Antibody variants against a bacterial mRNA interferase

Target sequence: MKMKSDEPAEVRRGDILWINCDPSVGAEPRKTRTCLVVSNDLANRFGQAVTVIPTQRYSAERARRAYMVDLRGPRSDLPSARVANASMIMTYDRSRIAARAGRVSRETLRAVDSALALHLGIEAAREAG

Starting antibody Fv: VH: QVELVQSGAEVKKPGESLKISCKGSGYNFKNYYVGWVRQAPGKGLEWMGEIFAYLSIIEYSPSFQGQVTISADKSISTAYLQWSSLKASDTAMYYCARESQIISGLLYWGQGTLVTVSS VL: DIALTQPASVSGSPGQSITISCTGTSSNIGDGGDVSWYQQHPGKAPKLMIYETSKRLSGVSNRFSGSKSGNTASLTISGLQAEDEADYYCSSIDDKTDMNVFGGGTKLTVL

Modelled complex:
């Protein structure tokens, strides 16, 4: 009997993971898809779960939304042209991780930070100061 | 350069099995979805489903769920489309196709495999 | 069995402009969906021409242009030429299923 052979030993913020999102309800992410790790590395090192945002296939309309981050690049480890959806923050048990796909750049992760802060209402308080 | 090369044309009888192939080259095959598209004679294109070979993640269009088997052998960079029992209505041209990592859309196409099923 | 709706055929004379429509739903062509257009000559595999609704693939003539409004996309071919005679398919990705959806195809005849 074999467990998932490609499950990553260590998870870091900015990693892209294949995650089994099923079962799901309504607008929640479905199926096994790539997701971007957004939990901090203390939580990642010591926690049983990981907080992620899902990726979706790219469209120009999606990419213009402030909570969407364009993940395309010439050296992308993603299976297709993708955007990260920072409005769909999910926390999953590590057993849902099927494989590691790669990492995003520091520049991309900064864009994700801004998208998360906007979605969660944090950016508005900071900008008012 | 990305290339998808399909197996040759097939002439079969109803009830026979068939497995056709699509070999990818010029890229890391297992790290991309490979999709299958059917085109019945004189008809349009129909999406059948796709496979991500690295993890054997397979997604079928509802119309084809249970009607055909999609598989891959990542060690030889090859995807497969398989029937256990062909019907005359399976007569069609079958294409494999792939998106790029930048362009959303089926940029790369195989040359097609014509499957003819007749008694 | 979900498909995008296209006219079965359109025709035009050399030098004219024609438009092929493609109608879907809010889950594919609507606010969330890019539209791709494919050209298929007889006996050949489809060829991607337009992606992201309006962008031409490298090597595609600027006589081809794409647009959309609401749930309807359009492919316009100006300055029709004999070699434009082909079948044309639209496609989008359904945002609920993350699957490709094709139109039924439009046969363009150049008179």
């Amino acid at each position: 009997m074999k467990m998932k052979s490609d499950e990553p030993a260590e998870v870091r913020r900015g990693d892209i993971l294949w995650i089994n999102c099923d079962p799901s309800v309504g607008a929640e992410p479905r199926k096994t898809r790539t997701c971007l790790v957004v939990s901090n590395d203390l939580a990642n090192r010591f926690g049983q779960a990981v907080t992620v945002i899902p990726t979706q296939r790219y469209s120009a309309e999606r990419a213009r939304r402030a909570y969407m981050v364009d993940l395309r690049g010439p050296r992308s480890d993603l299976p297709s042209a993708r955007v990260a959806n920072a409005s769909m923050i999910m926390t999953y048990d590590r057993s849902r991780i099927a494989a590691r796909a790669g990492r995003v750049s520091r520049e991309t992760l900064r864009a994700v930070d801004s998208a998360l802060a906007l979605h969660l209402g944090i950016e508005a308080a900071r900008e008012a100061g | 350069q990305v290339e998808l090369v399909q197996s040759g044309a097939e002439v079969k009888k109803p009830g026979e099995s068939l497995k056709i192939s699509c070999k990818g080259s010029g890229y890391n095959f297992k790290n991309y979805y490979v999709g299958w598209v059917r085109q019945a004679p004189g008809k349009g294109l129909e999406w059948m489903g796709e496979i991500f070979a690295y993890l054997s993640i397979i997604e079928y269009s509802p119309s084809f769920q249970g009607q055909v088997t999609i598989s891959a052998d990542k060690s030889i960079s090859t995807a497969y489309l398989q029937w256990s029992s062909l019907k005359a209505s399976d007569t069609a041209m079958y294409y494999c196709a792939r998106e790029s990592q930048i362009i959303s859309g089926l940029l790369y196409w195989g040359q097609g495999t014509l499957v003819t099923v007749s008694s | 069995d979900i498909a995008l709706t296209q006219p079965a055929s359109v025709s035009g004379s050399p030098g004219q402009s024609i438009t092929i429509s493609c109608t879907g739903t809010s889950s594919n062509i609507g606010d969330g969906g890019d539209v791709s257009w494919y050209q298929q000559h007889p006996g050949k595999a489809p060829k991607l021409m337009i992606y992201e609704t309006s962008k031409r693939l490298s090597g595609v003539s600027n006589r081809f242009s794409g647009s959309k409004s609401g749930n309807t996309a359009s492919l316009t071919i100006s300055g029709l030429q004999a070699e434009d005679e082909a079948d044309y398919y639209c496609s989008s990705i359904d945002d609920k299923t993350d699957m490709n959806v094709f139109g039924g195809g439009t046969k363009l005849t150049v008179l």

The site on the mRNA interferase combines nonpolar surfaces at Trp18, Tyr58 and Pro79 with charged residues such as Arg57, Glu61, Arg72 and Arg82. Antibody residues are marked heavy or light and numbered sequentially along each chain; unmarked residues belong to the target. All structures and outcomes here are computed, so real binding may differ. Each design is compared with the baseline, the best so far, initially the starting antibody.

Heavy Leu55 rests against Trp18 and Ala99, while light Asp98 forms salt bridges with Arg57 and Arg82 and a backbone hydrogen bond to Arg57. True or false: heavy Leu55Val with light Asp98Tyr would boost affinity.

Prediction: False; affinity drops sharply. No reliable bound arrangement emerges. Removing a negative charge beside two arginines is a plausible cause, though the shorter valine may contribute.

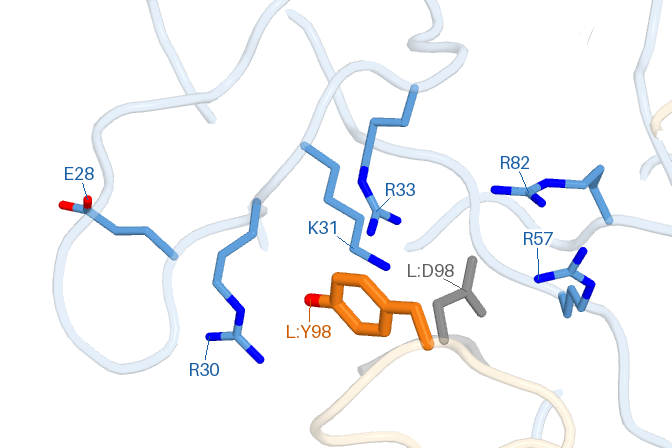
Light Asp98Tyr near Arg57 and Arg82, with the old side chain gray, the new one orange and target residues blue. Dashes in these pictures mark polar contacts in a single prediction; only those that persist from model to model count as bonds in the text.

Is the interaction likely to be reinforced by light Asp98Ser alone, which changes that same partner of Arg57 and Arg82?

Prediction: No, likely greatly undermined. Placement of the antibody is again uncertain. Small serine and bulky tyrosine share this result, suggesting that charge matters more than size here.

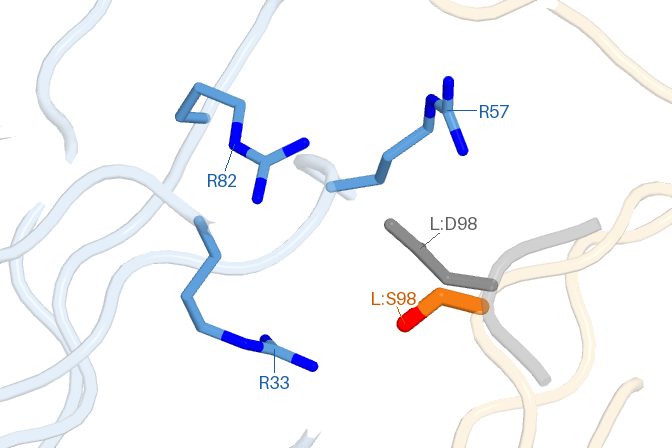
Light Asp98Ser with Arg33, Arg57 and Arg82.

Heavy Tyr33 lies against Trp18 and Pro79, and heavy Ile103 grazes Ala81. For binding, is heavy Tyr33Trp with heavy Ile103Leu an upgrade or a downgrade?

Prediction: A large downgrade. There is no dependable complex to inspect. Tryptophan may be too bulky here, but the two replacements cannot be separated.

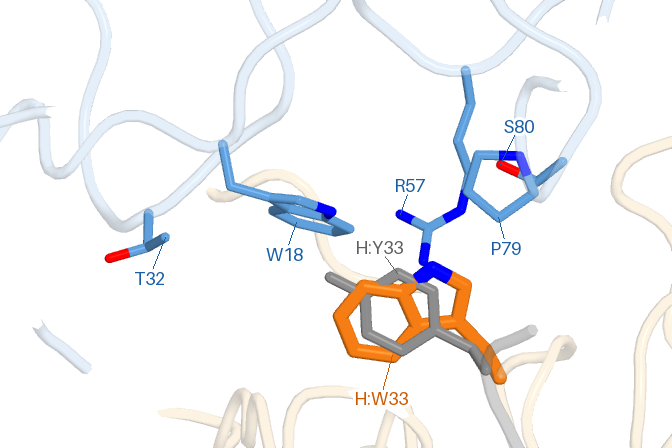
Heavy Tyr33Trp among Trp18, Arg57 and Pro79.

Light Glu52 touches Tyr58 and forms a salt bridge with Arg72. True or false: light Glu52Arg would boost affinity.

Prediction: False; affinity falls steeply. The antibody finds no convincing position, probably because the reversed charge repels Arg72. The starting antibody remains the baseline.

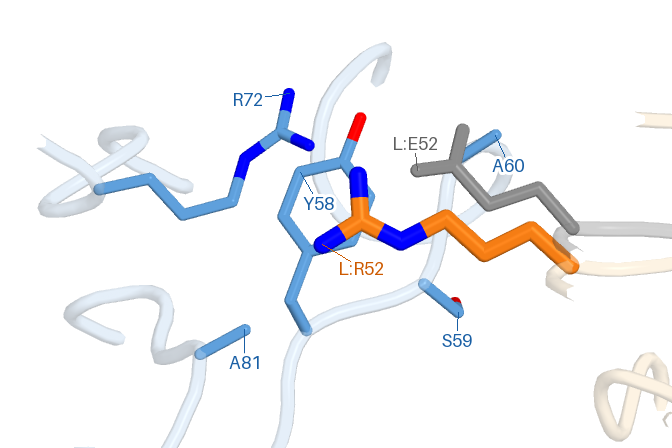
Light Glu52Arg, overlaid on the baseline complex near Tyr58 and Arg72.

Heavy Tyr54 only brushes Asp6 and Ala99. Is the interaction likely to be reinforced by heavy Tyr54Arg?

Prediction: Yes, likely reinforced. The arginine donates a hydrogen bond to the backbone of Arg100, and nearby Asp6 may welcome its positive charge. This design becomes the baseline.

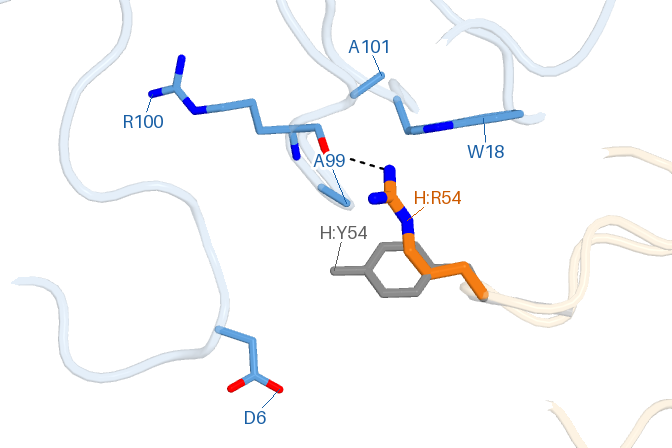
Heavy Tyr54Arg with Asp6, Ala99 and Arg100.

Heavy Asn31 scarcely reaches Leu78 and Pro79, while heavy Phe52 leans on Trp18 and Pro79. Is heavy Asn31Lys with heavy Phe52Tyr an upgrade or a downgrade?

Prediction: An upgrade. The lysine lies against Asp77 in a salt bridge, and the tyrosine preserves the ring's contacts. The new charge pair is a plausible reason, although neither replacement is tested alone. Both carry forward.

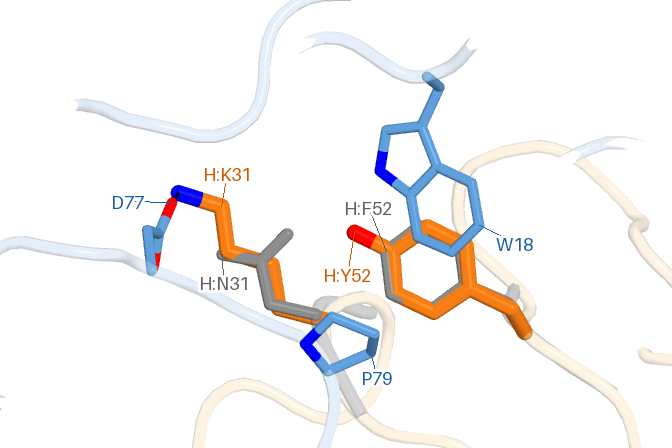
Heavy Phe52Tyr and heavy Asn31Lys with Trp18, Asp77 and Pro79.

Light Asp31, close to Glu61 in the starting complex, has no consistent partner in the baseline. True or false: light Asp31Gly would boost affinity.

Prediction: True, affinity goes up. The glycine backbone hydrogen bonds to Arg62 and Arg65, and the heavy chain gains contacts with Thr32, Arg57 and Pro79. Added flexibility, or less repulsion from Glu61, may let the loop settle. The glycine is kept.

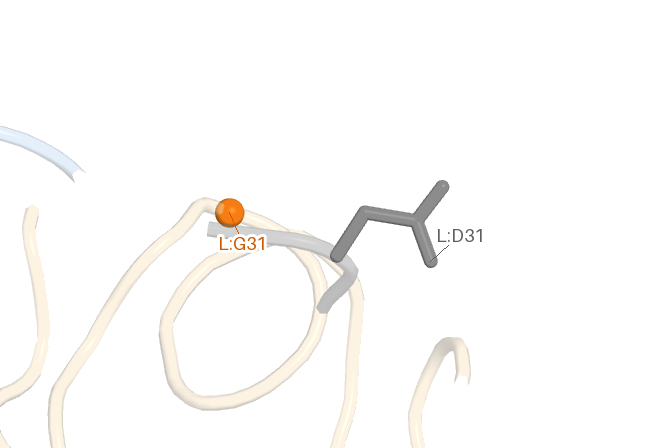
Light Asp31Gly, with the earlier antibody overlaid on the new complex and no target residue near enough to draw.

Heavy Ser104 hydrogen bonds to the backbone of Tyr58, and light Asn100 skims Arg57. Is the interaction likely to be reinforced by heavy Ser104Pro with light Asn100Phe?

Prediction: Yes, likely reinforced. Proline nestles against Tyr58 and phenylalanine against Arg57. Light Asp98 adds a salt bridge to Arg62, while several hydrogen bonds come and go. Fuller packing by either ring may explain the gain, and both join the baseline.

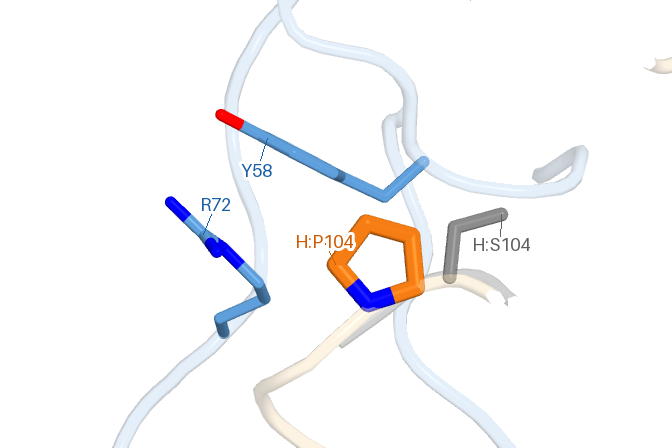
Heavy Ser104Pro beside Tyr58 and Arg72.

Heavy Tyr33 still meets Trp18 and Pro79, and the backbone of light Gly32 hydrogen bonds to Ser59 and Arg62. Is heavy Tyr33Phe with light Gly32Leu an upgrade or a downgrade?

Prediction: Neither; a sideways move. Phenylalanine keeps both contacts, suggesting that the hydroxyl is dispensable. Leucine touches Glu61, Arg62 and Arg65, but losing the Arg62 hydrogen bond and the bridge from light Asp98 to Arg82 may offset this. The baseline stands.

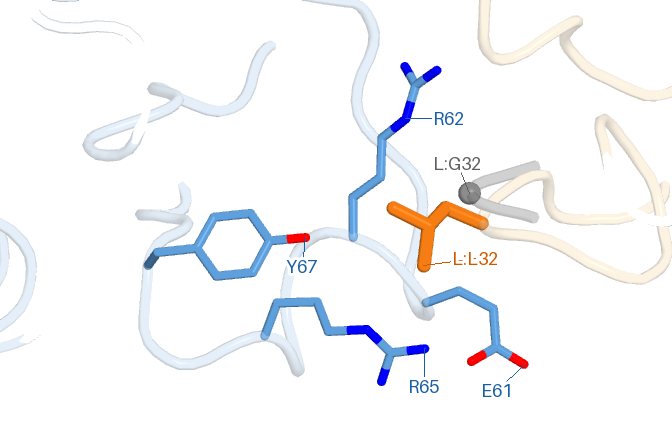
Light Gly32Leu with Glu61, Arg62 and Arg65.

Heavy Glu59 forms a salt bridge with the target's Lys31, and heavy Gln101 hydrogen bonds to the backbone of Leu78. True or false: heavy Glu59Gln with heavy Gln101Trp would boost affinity.

Prediction: False; affinity goes down. The new glutamine touches Lys31 without pairing charges, tryptophan rests on Gly73, and light chain contacts shift. Either lost polar interaction could account for the decline.

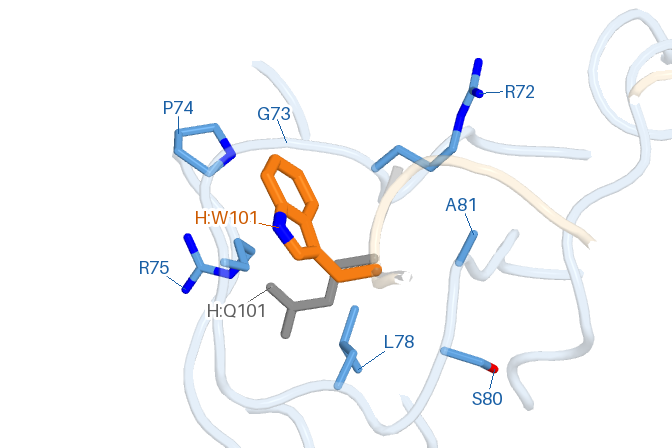
Heavy Gln101Trp near Gly73, Pro74 and Leu78.

Heavy Tyr52 spans Trp18 and Pro79, while light Gly33 has no lasting contact. Is the interaction likely to be reinforced by heavy Tyr52Asp with light Gly33Ala?

Prediction: No, likely severely undermined. Aspartate retains only Trp18, alanine grazes Ser59 and Arg62, and the light chain loses contacts with Ala60, Glu61 and Arg62. A charge may suit the nonpolar patch poorly, or alanine may strain its loop.

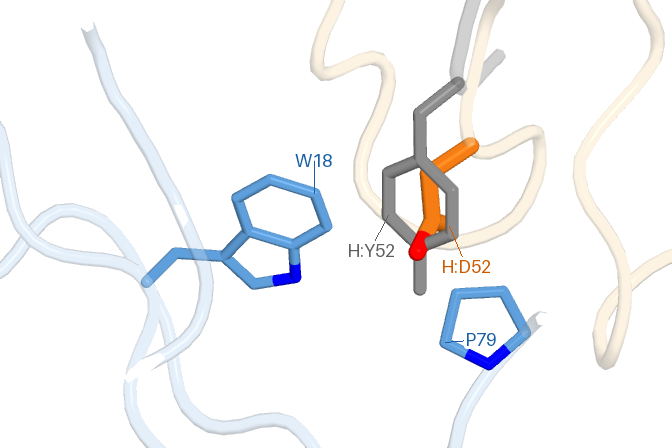
Heavy Tyr52Asp with Trp18 and Pro79.

Heavy Tyr33 sits against Trp18 and Pro79, and heavy Pro104 against Tyr58. Is heavy Tyr33Asp with heavy Pro104Tyr an upgrade or a downgrade?

Prediction: A downgrade. Aspartate keeps Pro79, adding a backbone hydrogen bond, but gives up Trp18. The new tyrosine meets Tyr58, which light Glu52 no longer touches. Poorer packing at either spot may be responsible.

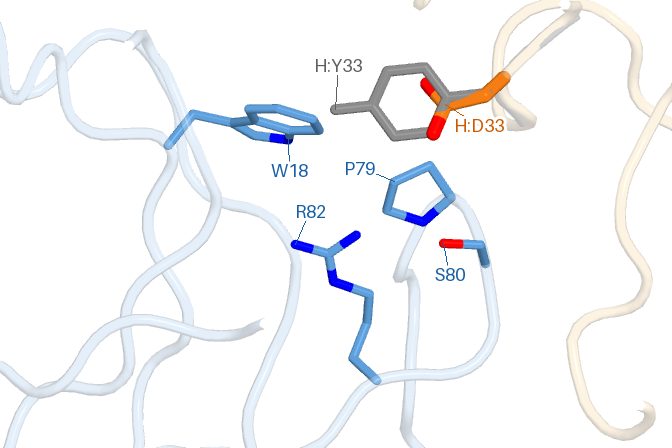
Heavy Tyr33Asp near Trp18, Pro79 and Arg82.

True or false: heavy Tyr52Val, replacing a ring that contacts Trp18 and Pro79, would boost affinity.

Prediction: False; affinity stays about level. Valine reaches only Trp18, and light Asp98 loses its bridge to Arg82. New Pro79 contacts from heavy Tyr32 and heavy Tyr33 may compensate. The baseline keeps tyrosine.

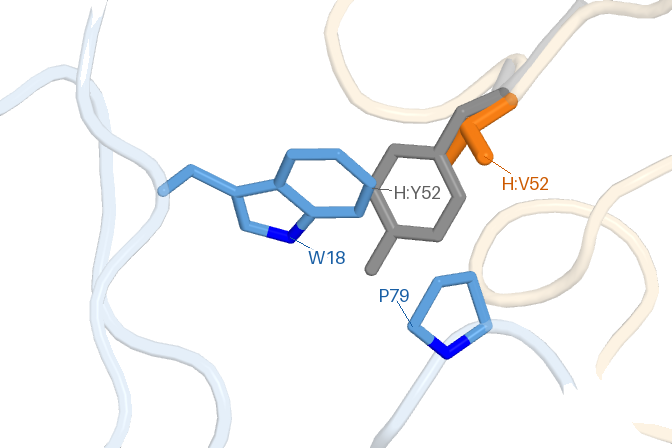
Heavy Tyr52Val beside Trp18 and Pro79.

Heavy Arg54 now forms a salt bridge with Asp6 besides its hydrogen bond to Arg100. Is the interaction likely to be reinforced by heavy Arg54Lys?

Prediction: No, likely left as is. Lysine holds neither partner, so the contacts do not explain the tie; positive charge alone may suffice. Arginine stays.

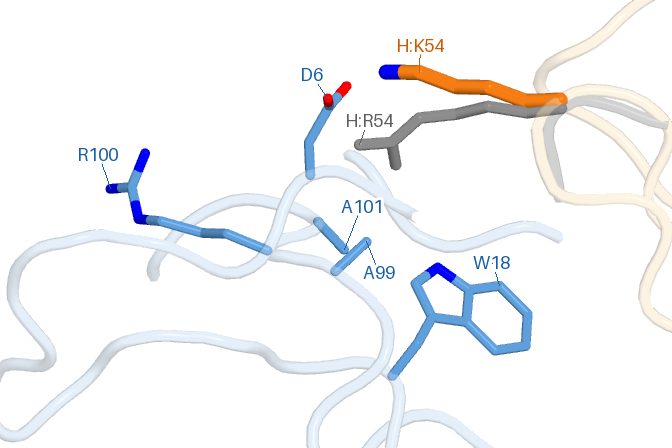
Heavy Arg54Lys near Asp6 and Arg100.

Heavy Gln101 bonds to the Leu78 backbone, and light Ile93 lies against Arg57. Is heavy Gln101Trp with light Ile93Glu an upgrade or a downgrade?

Prediction: A downgrade. Tryptophan trades the hydrogen bond for contact with Gly73 and Pro74, and glutamate touches Arg57 without a salt bridge. Among other shifts, heavy Ser100 loses its backbone bond to Ala81. Both designs containing this tryptophan decline, which casts suspicion on it without isolating it.

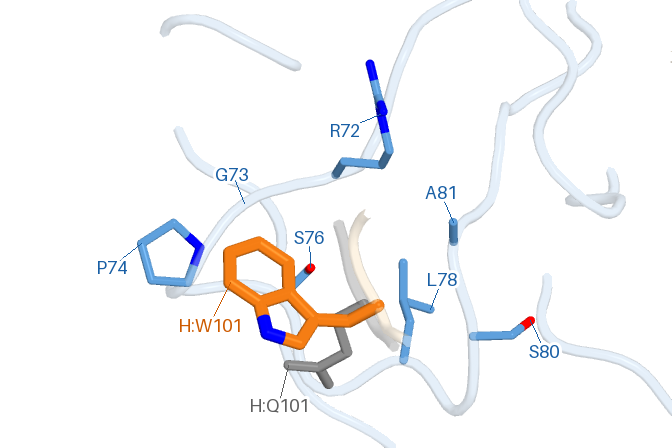
Heavy Gln101Trp with Gly73, Pro74, Leu78 and Ala81.

Heavy Tyr32 just brushes Pro79, while heavy Tyr52 contacts both Pro79 and Trp18. True or false: heavy Tyr32Phe with heavy Tyr52His would boost affinity.

Prediction: False; affinity is roughly unchanged. Phenylalanine remains peripheral and histidine keeps only Trp18, which seems enough for an uncharged residue here. Neither is adopted.

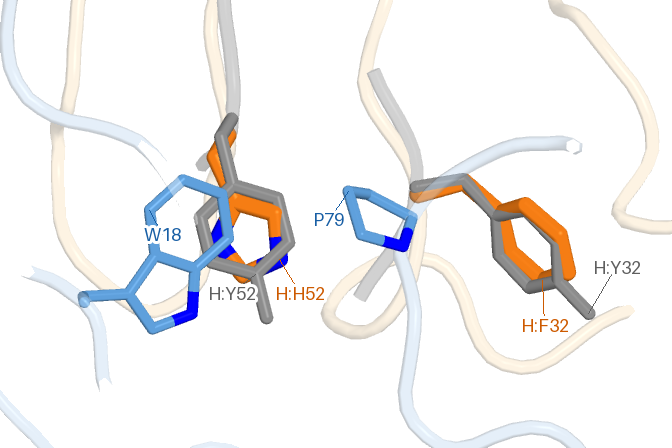
Heavy Tyr52His and heavy Tyr32Phe with Trp18 and Pro79.

The best design, predicted to bind far better than the start, carries heavy Asn31Lys, Phe52Tyr, Tyr54Arg and Ser104Pro, plus light Asp31Gly and Asn100Phe.

Final antibody Fv: VH: QVELVQSGAEVKKPGESLKISCKGSGYNFKKYYVGWVRQAPGKGLEWMGEIYARLSIIEYSPSFQGQVTISADKSISTAYLQWSSLKASDTAMYYCARESQIIPGLLYWGQGTLVTVSS VL: DIALTQPASVSGSPGQSITISCTGTSSNIGGGGDVSWYQQHPGKAPKLMIYETSKRLSGVSNRFSGSKSGNTASLTISGLQAEDEADYYCSSIDDKTDMFVFGGGTKLTVL

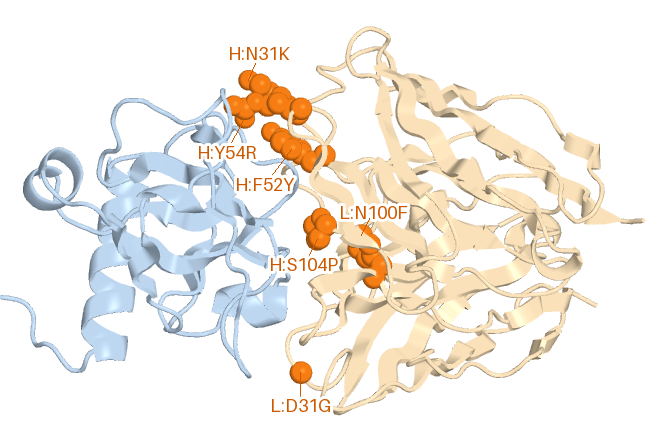
The whole final complex, with the target pale blue, the antibody pale orange and side chains that differ from the start as orange spheres.

The predictions favor acidic side chains facing the target's basic ones: above all light Asp98 among Arg57, Arg62 and Arg82, and light Glu52 at Arg72. Heavy Glu50 and heavy Glu99, both untested, pair with Arg57, and heavy Glu59 with the target's Lys31. Positive side chains suit heavy positions 31 and 54, near Asp77 and Asp6.

For packing, the favored designs have tyrosine or phenylalanine at heavy 33 and an uncharged residue at heavy 52 against Trp18, with heavy Pro104 on Tyr58 and light Phe100 on Arg57. They also keep glycine at light 31 and a hydrogen-bonding glutamine at heavy 101.

The clearest predicted hazards are removing the charge at light 98 and reversing it at light 52. Evidence from paired replacements also argues against acids at heavy 33, heavy 52 or light 93, and against tryptophan at heavy 33 or heavy 101.